# Tuning a minibinder against a GspE N-terminal domain

The target is a protein from unclassified Candidatus Melainabacteria that contains the N-terminal domain of the type II secretion protein GspE; the sequence used may be just one domain of it.

Target sequence: MTTKKYLLGEILISLGVLTEVQLNLALKKQEEMDAQGKEHKPIGQILLEHGFISPNDLIEAIKIQTKQKEPI

Starting binder, a helical design of 78 residues: MTIEEIIEELITIAEIIEHLDPDEIFELMWLLMLLGKELDKEGVGEEIRKLFKKVFRKVKNAYKKFKKAFKRAKKEDD

Predicted structure:
């Protein structure tokens, strides 16, 4: 059984602070910016700028993601 | 939630900075740039600014280490 790292957006959804629709909107925005040759902006920053999450939500999600790197 | 509380939270994650992936450090760099703008707007006290600077420097140094390791193989100065 392979170990996998949960994506930041998936963790935010599991915390109940983000919806899948909101995540998909942000991911699409990120792809559009990358395709336009603009500076790559991380997904958490896009979520913050749209007001979908708070700074504390982002910090907590990163802490959770780090703890899940080596599950049994 | 106050900016002071957010900075206190950032201090806790800075304690585990060595366990963060480059993508996670990149997220923190952008967050810290955003918060720096809020600090200028809010007129926070000097103590809060000192704490923010400590956290920002630690995250910035971690980001530079990852970026330097990646670029070292391609470009080498003096």
């Amino acid at each position: 059984m392979t170990t996998k790292k949960y994506l930041l957006g998936e963790i935010l959804i599991s915390l109940g602070v983000l919806t899948e629709v909101q995540l998909n909107l942000a991911l699409k925005k990120q792809e559009e910016m990358d395709a336009q040759g603009k500076e790559h902006k991380p997904i958490g920053q896009i979520l913050l700028e749209h007001g979908f999450i708070s700074p504390n939500d982002l910090i907590e999600a990163i802490k959770i993601q780090t703890k899940q790197k080596e599950p049994i | 939630m106050t900016i002071e509380e957010i900075i206190e939270e950032l201090i806790t994650i800075a304690e585990i900075i060595e366990h963060l992936d480059p993508d996670e450090i990149f997220e923190l760099m952008w967050l810290l740039m955003l918060l720096g703008k809020e600090l200028d707007k809010e007129g926070v006290g000097e103590e809060i600014r000192k704490l923010f600077k400590k956290v920002f420097r630690k995250v910035k140094n971690a980001y530079k280490k990852f970026k330097k390791a990646f670029k070292r193989a391609k470009k080498e100065d003096d």

The site on the target combines a nonpolar patch (Leu8, Pro42, Leu48, Pro55, Leu58, Ile59, Ile62) with a polar border that includes Lys5, Lys63, Gln65, Thr66 and Lys69. All structures and binding effects described here were computed, and none was measured.

Each candidate was made from the best design so far, called the current lead, and compared with it. Mutated residues always belong to the binder, and the residues they touch to the target.

## 1. Positions 24 and 31

The first candidate had glutamine in place of Glu24 and isoleucine in place of Leu31, both in the binder's second helix. Glu24 had formed salt bridges with Lys5 and Lys69, hydrogen-bonded to Thr66 and touched Ile62 and Gln65. Leu31 had rested on Pro55 and Ile59.

Per the model, the pair probably impaired recognition severely, and no reliable complex emerged. Lost charge pairing or altered nonpolar shape could have been responsible. The starting design remained the current lead.

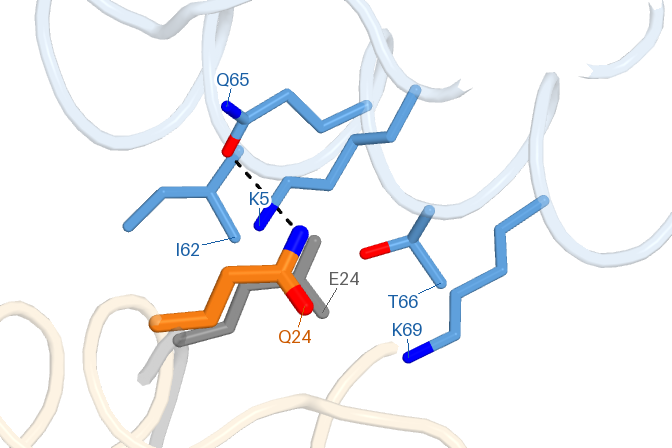
Glutamine in place of Glu24 near target Lys5, Thr66 and Lys69, with the old side chain gray, the new one orange and target residues blue. These views use one predicted model apiece and draw its polar contacts as dashes; only those that persist from model to model count as bonds in the text.

## 2. Positions 27 and 34

Lysine went in place of Glu27, and valine in place of Leu34. Glu27, in the second helix, had lain against Leu8 and Pro42 and hydrogen-bonded to the backbone of Ile43 and Gly44. Leu34 had only grazed Gln45 and Leu48.

The predicted binding call was a large loss, with no dependable pose. Backbone NH groups at the start of a helix suit a carboxylate, and lysine probably could not fill that role.

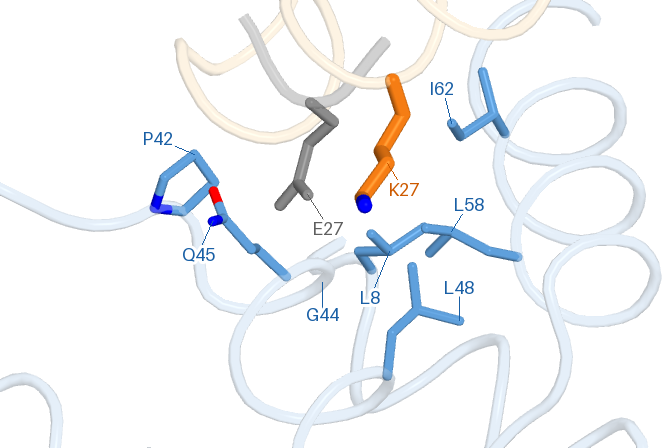
Lysine in place of Glu27 near target Leu8, Pro42 and Gly44.

## 3. Positions 6, 13, 24 and 27

This candidate carried tyrosine in place of Ile6, aspartate in place of Ile13, tryptophan in place of Glu24 and histidine in place of Glu27. In the first helix, Ile6 had touched Pro55, while Ile13 had covered Ile62 and Lys63. The glutamates had supplied the polar links described above.

The computed outcome was a greatly destabilized complex, its arrangement uncertain. Charge beside Ile62 and rings replacing the glutamates were all plausible causes.

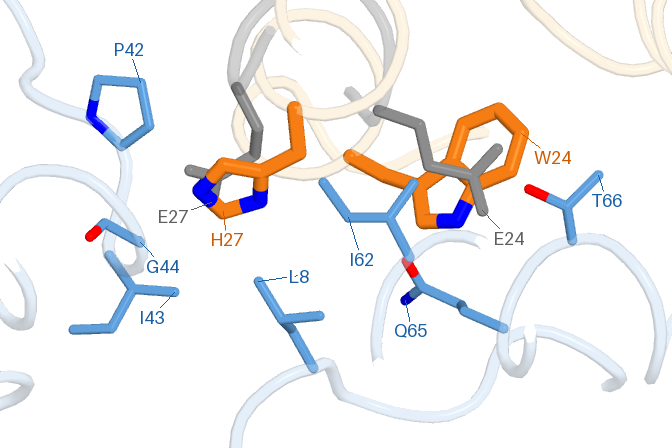
Histidine in place of Glu27 and tryptophan in place of Glu24, with target Pro42, Gly44, Ile62 and Thr66.

## 4. Positions 24, 26, 30 and 74

The mutations were glutamine in place of Glu24, glutamate in place of Phe26, phenylalanine in place of Trp30 and alanine in place of Lys74. Glu24 had paired with the target's lysines. Phe26 had leaned on His40 and Pro42, and Trp30 on Glu39, Lys41, Pro42 and Gln45. Lys74, in the third helix, had no lasting contact.

Under these mutations, the modelled interface became neither stronger nor weaker, and the current lead stood. Gln24 touched Ile62 and hydrogen-bonded to Gln65, Glu26 kept Pro42, and Phe30 shifted to Gln45, Leu48 and Glu49. The salt bridges at position 24 therefore seemed dispensable, casting suspicion on isoleucine in candidate 1.

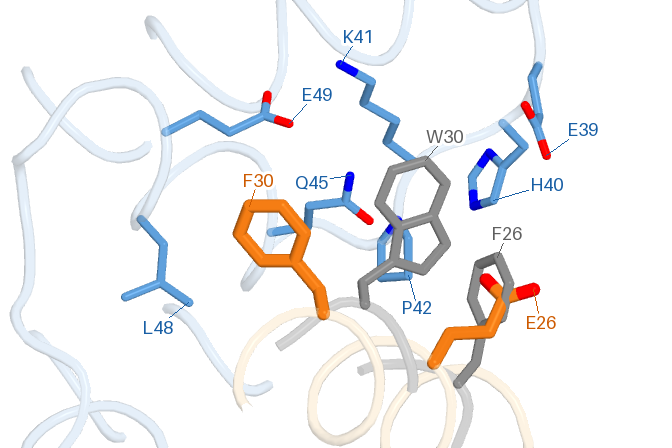
Phenylalanine in place of Trp30 and glutamate in place of Phe26, with target His40, Pro42, Gln45 and Leu48.

## 5. Positions 10, 24, 27 and 31

Methionine went in place of Leu10, alanine in place of Glu24, phenylalanine in place of Glu27 and isoleucine in place of Leu31. Both leucines had touched Ile59, while the glutamates had reached the target's lysines and backbone, respectively.

The model suggested that recognition was badly impaired, and it could not place the binder with confidence. Phenylalanine cannot accept backbone hydrogen bonds as glutamate does, though any of the mutations may have contributed.

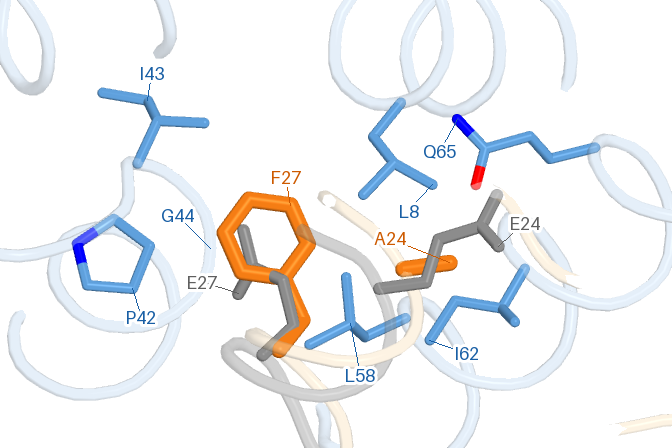
Phenylalanine in place of Glu27 and alanine in place of Glu24, with target Ile43, Gly44, Ile62 and Gln65.

## 6. Positions 10 and 31

Tyrosine was put in place of both Leu10 and Leu31, which had met Ile59 from different helices, with Leu31 also touching Pro55.

The computed call was a large loss of binding, without a trustworthy pose. The patch may have lacked room for rigid rings with polar tips.

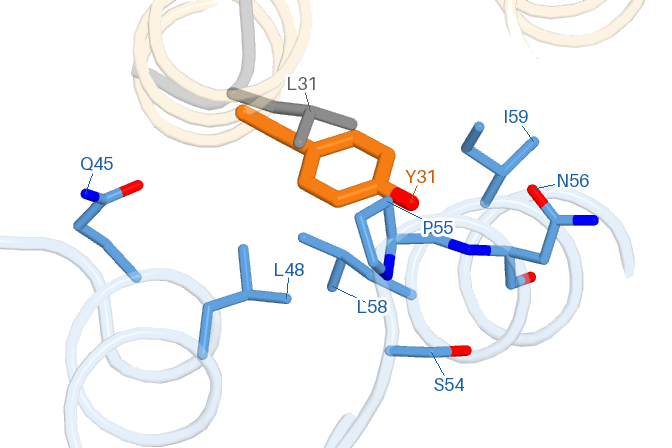
Tyrosine in place of Leu31, overlaid on the earlier design's pose near target Pro55, Leu58 and Ile59.

## 7. Positions 10, 13, 20 and 24

This candidate had arginine in place of both Leu10 and Leu20, tyrosine in place of Ile13 and leucine in place of Glu24. Leu10 and Ile13 had covered Ile59 and Ile62, respectively. Leu20, in a loop, had touched Thr66, as had Glu24.

The mutations were predicted to destabilize the complex greatly, leaving no credible arrangement. Positive charge probably suited neither the nonpolar patch nor its lysine-rich border.

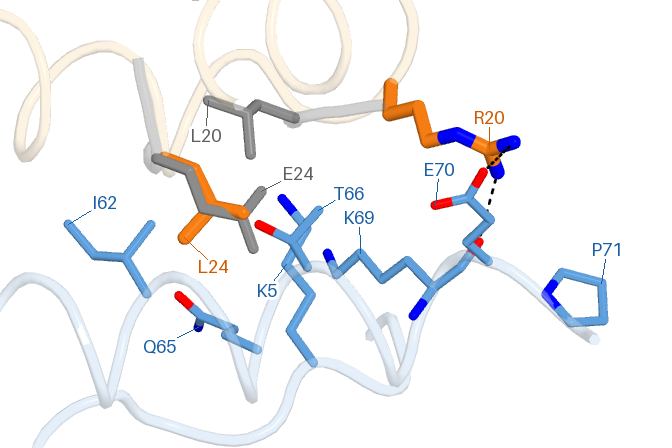
Leucine in place of Glu24 and arginine in place of Leu20, with target Lys5, Thr66 and Lys69.

## 8. Positions 6, 9, 24 and 27

Glutamate went in place of Ile6, leucine in place of Glu9, valine in place of Glu24 and methionine in place of Glu27. Ile6 had touched Pro55. Glu9 had lain on Ile59 and paired with Lys63, close to the like-charged Glu60. The other glutamates had bonded to the target's lysines and backbone.

With these changes, the predicted interface became far weaker, and no pose was convincing. Stripping so many polar partners from the target was a likely cause.

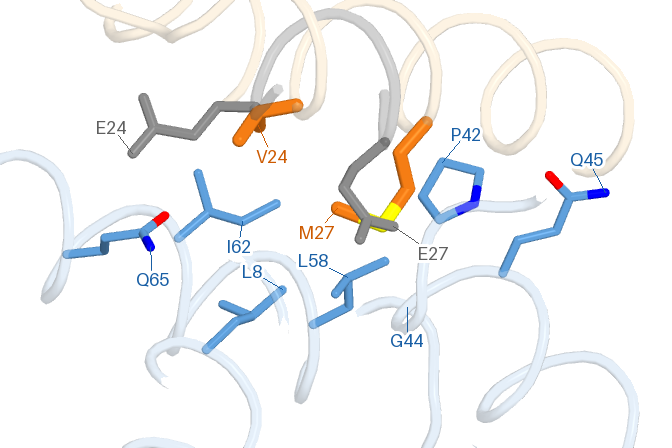
Methionine in place of Glu27 and valine in place of Glu24, with target Leu8, Gly44, Ile62 and Gln65.

## 9. Positions 6 and 9

Valine in place of Ile6 and alanine in place of Glu9 shortened the side chains that had reached Pro55, Ile59 and Lys63.

Per the model, recognition probably stayed intact but no better, so neither mutation was kept. Val6 had no steady contact, and Ala9 only brushed Asn56 and Ile59. Binder Met1 and Thr12 picked up contacts with Pro55 and Ile59, respectively, perhaps compensating.

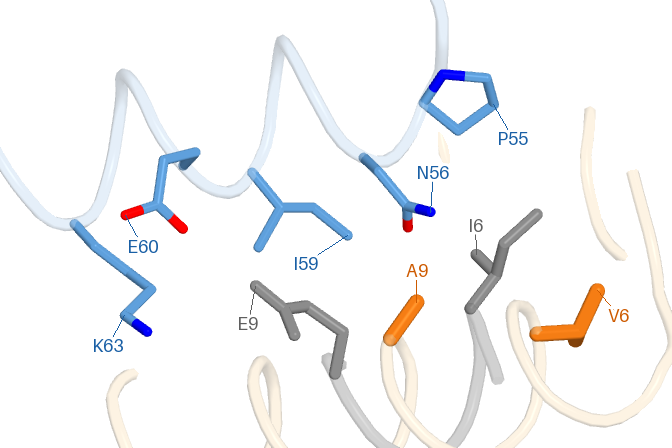
Alanine in place of Glu9 and valine in place of Ile6, with target Pro55, Ile59 and Lys63.

## 10. Positions 21 and 30

Tyrosine went in place of Asp21, a loop residue that had paired with Lys5 and Lys69. Asparagine went in place of Trp30, which had spanned Glu39, Lys41, Pro42 and Gln45.

The predicted call was a large loss, and the binder's placement was unresolved. Since phenylalanine had been tolerated at position 30, aromatic bulk there may have mattered, as may the charge at position 21.

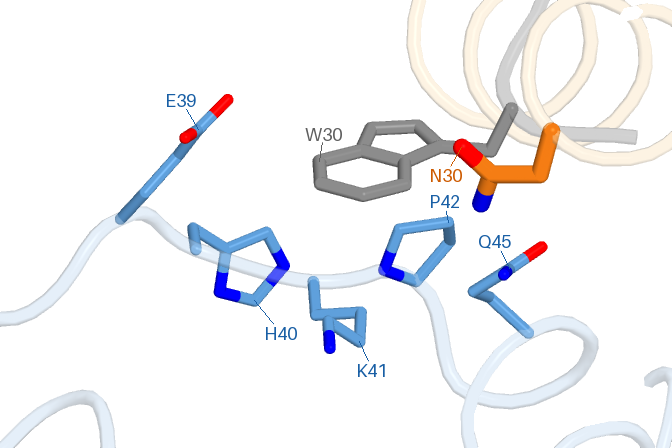
Asparagine in place of Trp30, overlaid on the earlier design's pose near target Glu39, Lys41 and Pro42.

## 11. Positions 31 and 34

Glutamine in place of Leu31 and alanine in place of Leu34 altered the residue on Pro55 and Ile59 and its neighbor beside Leu48.

The modelled outcome was a far less stable complex with no reliable geometry. A polar amide and a small methyl group probably covered this nonpolar stretch poorly.

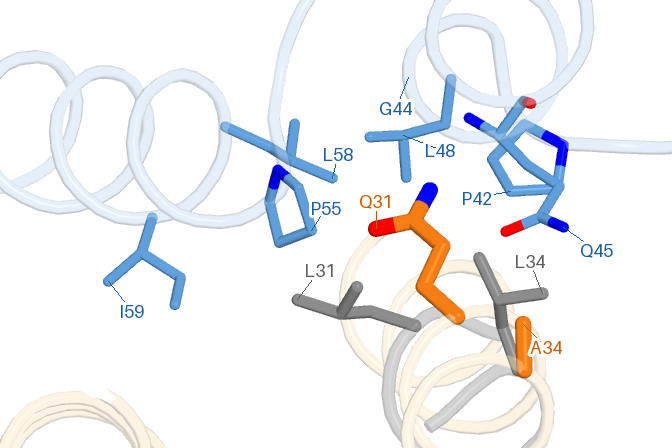
Glutamine in place of Leu31 and alanine in place of Leu34, overlaid on the earlier design's pose near target Leu48, Pro55 and Ile59.

## 12. Positions 21 and 31

This candidate had serine in place of Asp21, the partner of Lys5 and Lys69, and asparagine in place of Leu31, the partner of Pro55 and Ile59.

Under the pair, the interface was expected to become much weaker, and no firm pose was found. Lost electrostatic attraction and polarity on the nonpolar patch were both plausible reasons.

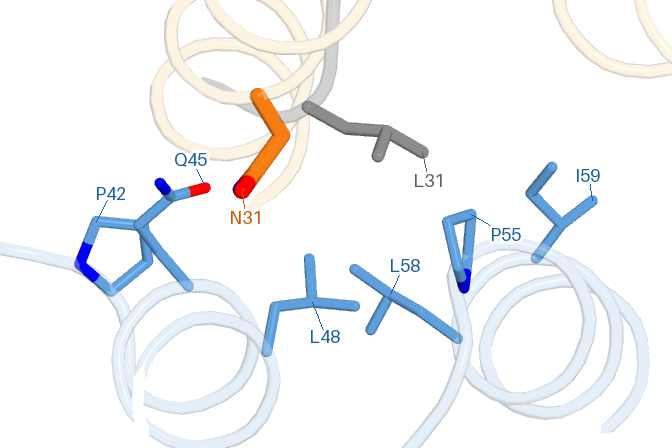
Asparagine in place of Leu31, overlaid on the earlier design's pose near target Pro55, Leu58 and Ile59.

## 13. Positions 1, 19, 23 and 33

Serine went in place of Met1, glutamate in place of both His19 and Asp23, and lysine in place of Met33. Met1 had touched Asn56, and His19 had made a backbone hydrogen bond with Lys69. The other two had no steady contact.

Per the model, the set probably enhanced recognition, and it became the current lead. Ser1 only skimmed Asn56, Glu19 kept the backbone bond, Glu23 and Lys33 remained unengaged, and binder Asp21 settled against Lys69. These contacts did not clearly explain the gain, although extra negative charge near the target's lysines may have helped.

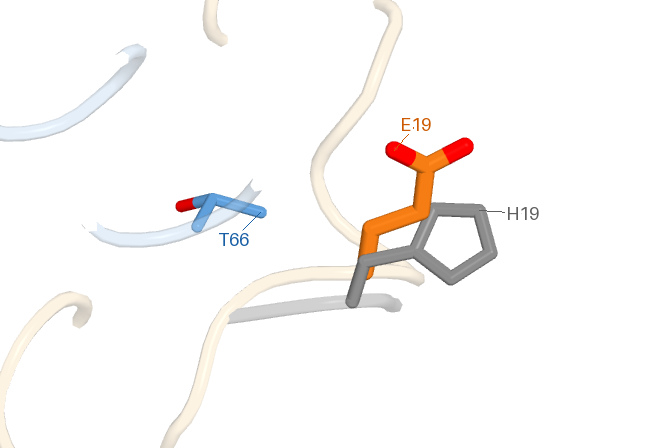
Glutamate in place of His19 near target Thr66.

## 14. Positions 4 and 31

The new lead received lysine in place of Glu4, which had no steady contact, and isoleucine in place of Leu31, which lay on Pro55 and Ile59.

The computed binding call was a large loss. Lys4 made no lasting contact, while Ile31 touched Leu58 instead of its former partners. Binder Glu24 also lost its salt bridge with Lys5. Isoleucine branches nearer the backbone than leucine, which may have changed how the helix sat.

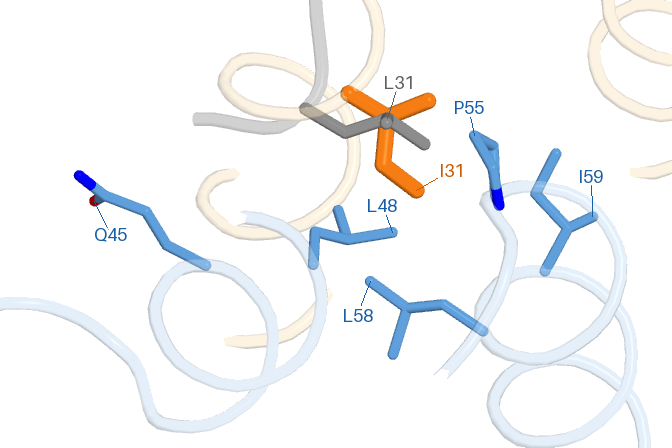
Isoleucine in place of Leu31, with target Pro55, Leu58 and Ile59.

## 15. Positions 5 and 31

Methionine went in place of Glu5, which had grazed Asn56, alongside isoleucine in place of Leu31, again on Pro55 and Ile59.

The predicted outcome was a greatly destabilized complex. Met5 still only grazed Asn56, and Ile31 reached Leu58 and Ile59 but missed Pro55. Two large losses with different peripheral companions pointed to the shape of residue 31 as the probable cause.

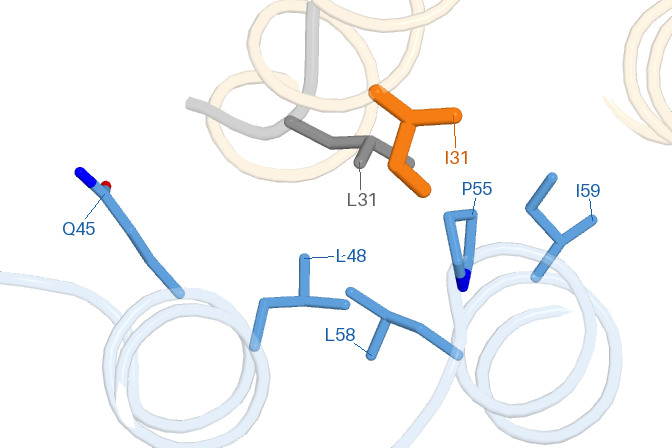
Isoleucine in place of Leu31 near target Leu48, Pro55 and Ile59.

## 16. Positions 24 and 34

This candidate had glutamine in place of Glu24 and phenylalanine in place of Leu34. Glu24 had paired with Lys5 and Lys69 and contacted Ile62, Gln65 and Thr66. Leu34 by now rested on Leu48.

Under these mutations, the modelled interface became stronger, and both joined the current lead. Gln24 gave up the salt bridges but hydrogen-bonded to Gln65 and Thr66, still touching Ile62. Phe34 stayed on Leu48, and binder Glu27 gained Leu58 and Ile62 while losing its bond to Ile43. An amide able to donate and accept hydrogen bonds may have helped, as may a broader nonpolar face; neither mutation was tested alone.

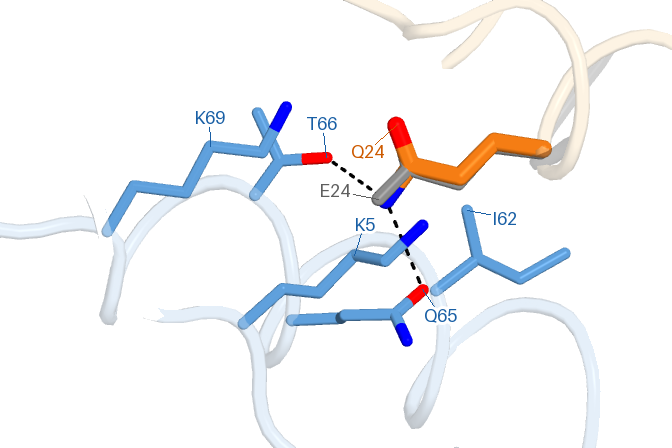
Glutamine in place of Glu24, with target Ile62, Gln65 and Thr66.

## 17. Positions 5, 13, 27 and 59

Arginine went in place of Glu5, alanine in place of Ile13, glutamine in place of Glu27 and leucine in place of Val59. Glu5 had grazed Asn56, and Ile13 had covered Ile59, Ile62 and Lys63. Glu27 had bonded to the backbone of Gly44 and Gln45. Binder Val59, in the third helix, had no steady contact.

Per the model, the set probably impaired recognition, and it was dropped. Ala13 only brushed Ile59 and Lys63. Gln27 kept the Gly44 bond but lost Gln45 and Ile62, while Arg5 and Leu59 added no contacts. Thinner packing and a neutralized carboxylate were both likely costs.

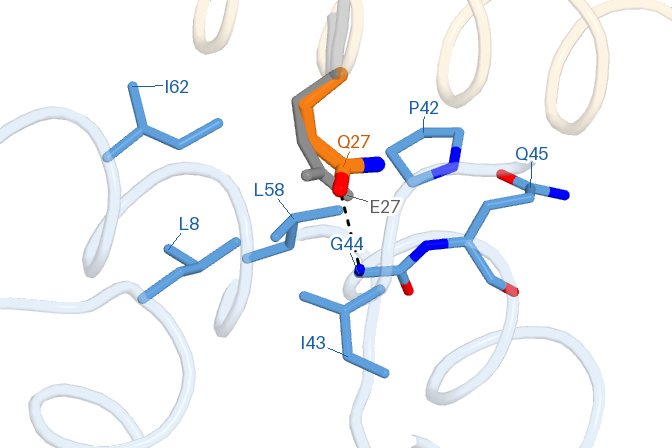
Glutamine in place of Glu27, with target Gly44, Gln45 and Ile62.

## 18. Positions 10, 20, 27 and 28

Phenylalanine went in place of Leu10, Leu20 and Leu28, which had touched Ile59, Thr66 and Ile62, respectively. Arginine went in place of Glu27, the partner of the Gly44 and Gln45 backbone.

The predicted call was a large loss, with no dependable complex. Charge reversal beside the backbone and crowding by the rings were both possible causes.

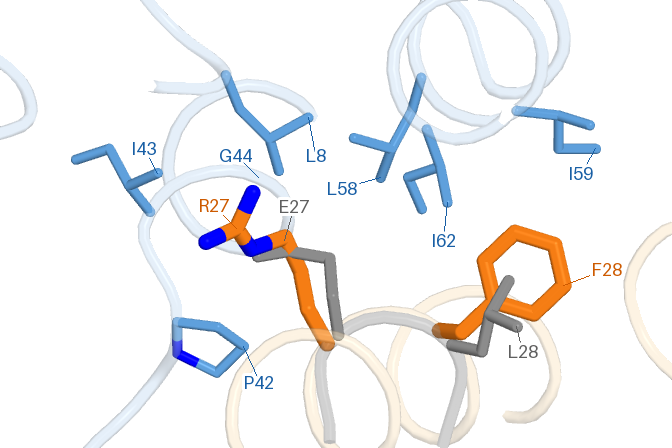
Arginine in place of Glu27 and phenylalanine in place of Leu28, overlaid on the earlier design's pose near target Gly44, Leu58 and Ile62.

## The resulting design

Candidate 16 was the best overall, with a confidently modelled interface and predicted binding far better than at the start. It carried Ser1, Glu19, Glu23, Gln24, Lys33 and Phe34. In its model, Ser1 hydrogen-bonded to target Asn56, and Glu23 paired with target Lys5.

Final sequence: STIEEIIEELITIAEIIEELDPEQIFELMWLLKFLGKELDKEGVGEEIRKLFKKVFRKVKNAYKKFKKAFKRAKKEDD

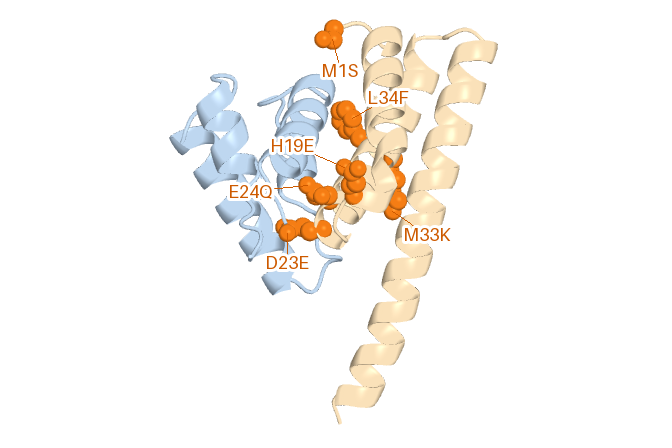
The whole final complex, with the target pale blue, the binder pale orange and side chains that differ from the start as orange spheres.

## What this target wants from a binder

The predictions favored leucine at binder position 31, on target Pro55, Leu58 and Ile59, and glutamate at 27, facing the backbone around target Gly44. Every candidate that changed either fared worse, though none changed it alone. They also favored keeping aliphatic residues at 10, 13 and 28 over target Ile59 and Ile62, an aromatic ring at 30, and a large nonpolar side chain at 34 on target Leu48.

At the border, the predictions favored aspartate at 21 for target Lys5 and Lys69, and glutamate or glutamine at 24 beside target Gln65 and Thr66. Positions 6, 9 and 26 seemed more forgiving. The changes to avoid, judging by these predictions, were polar, aromatic or beta-branched residues at 31, loss of the carboxylate at 27, and charge on the nonpolar patch.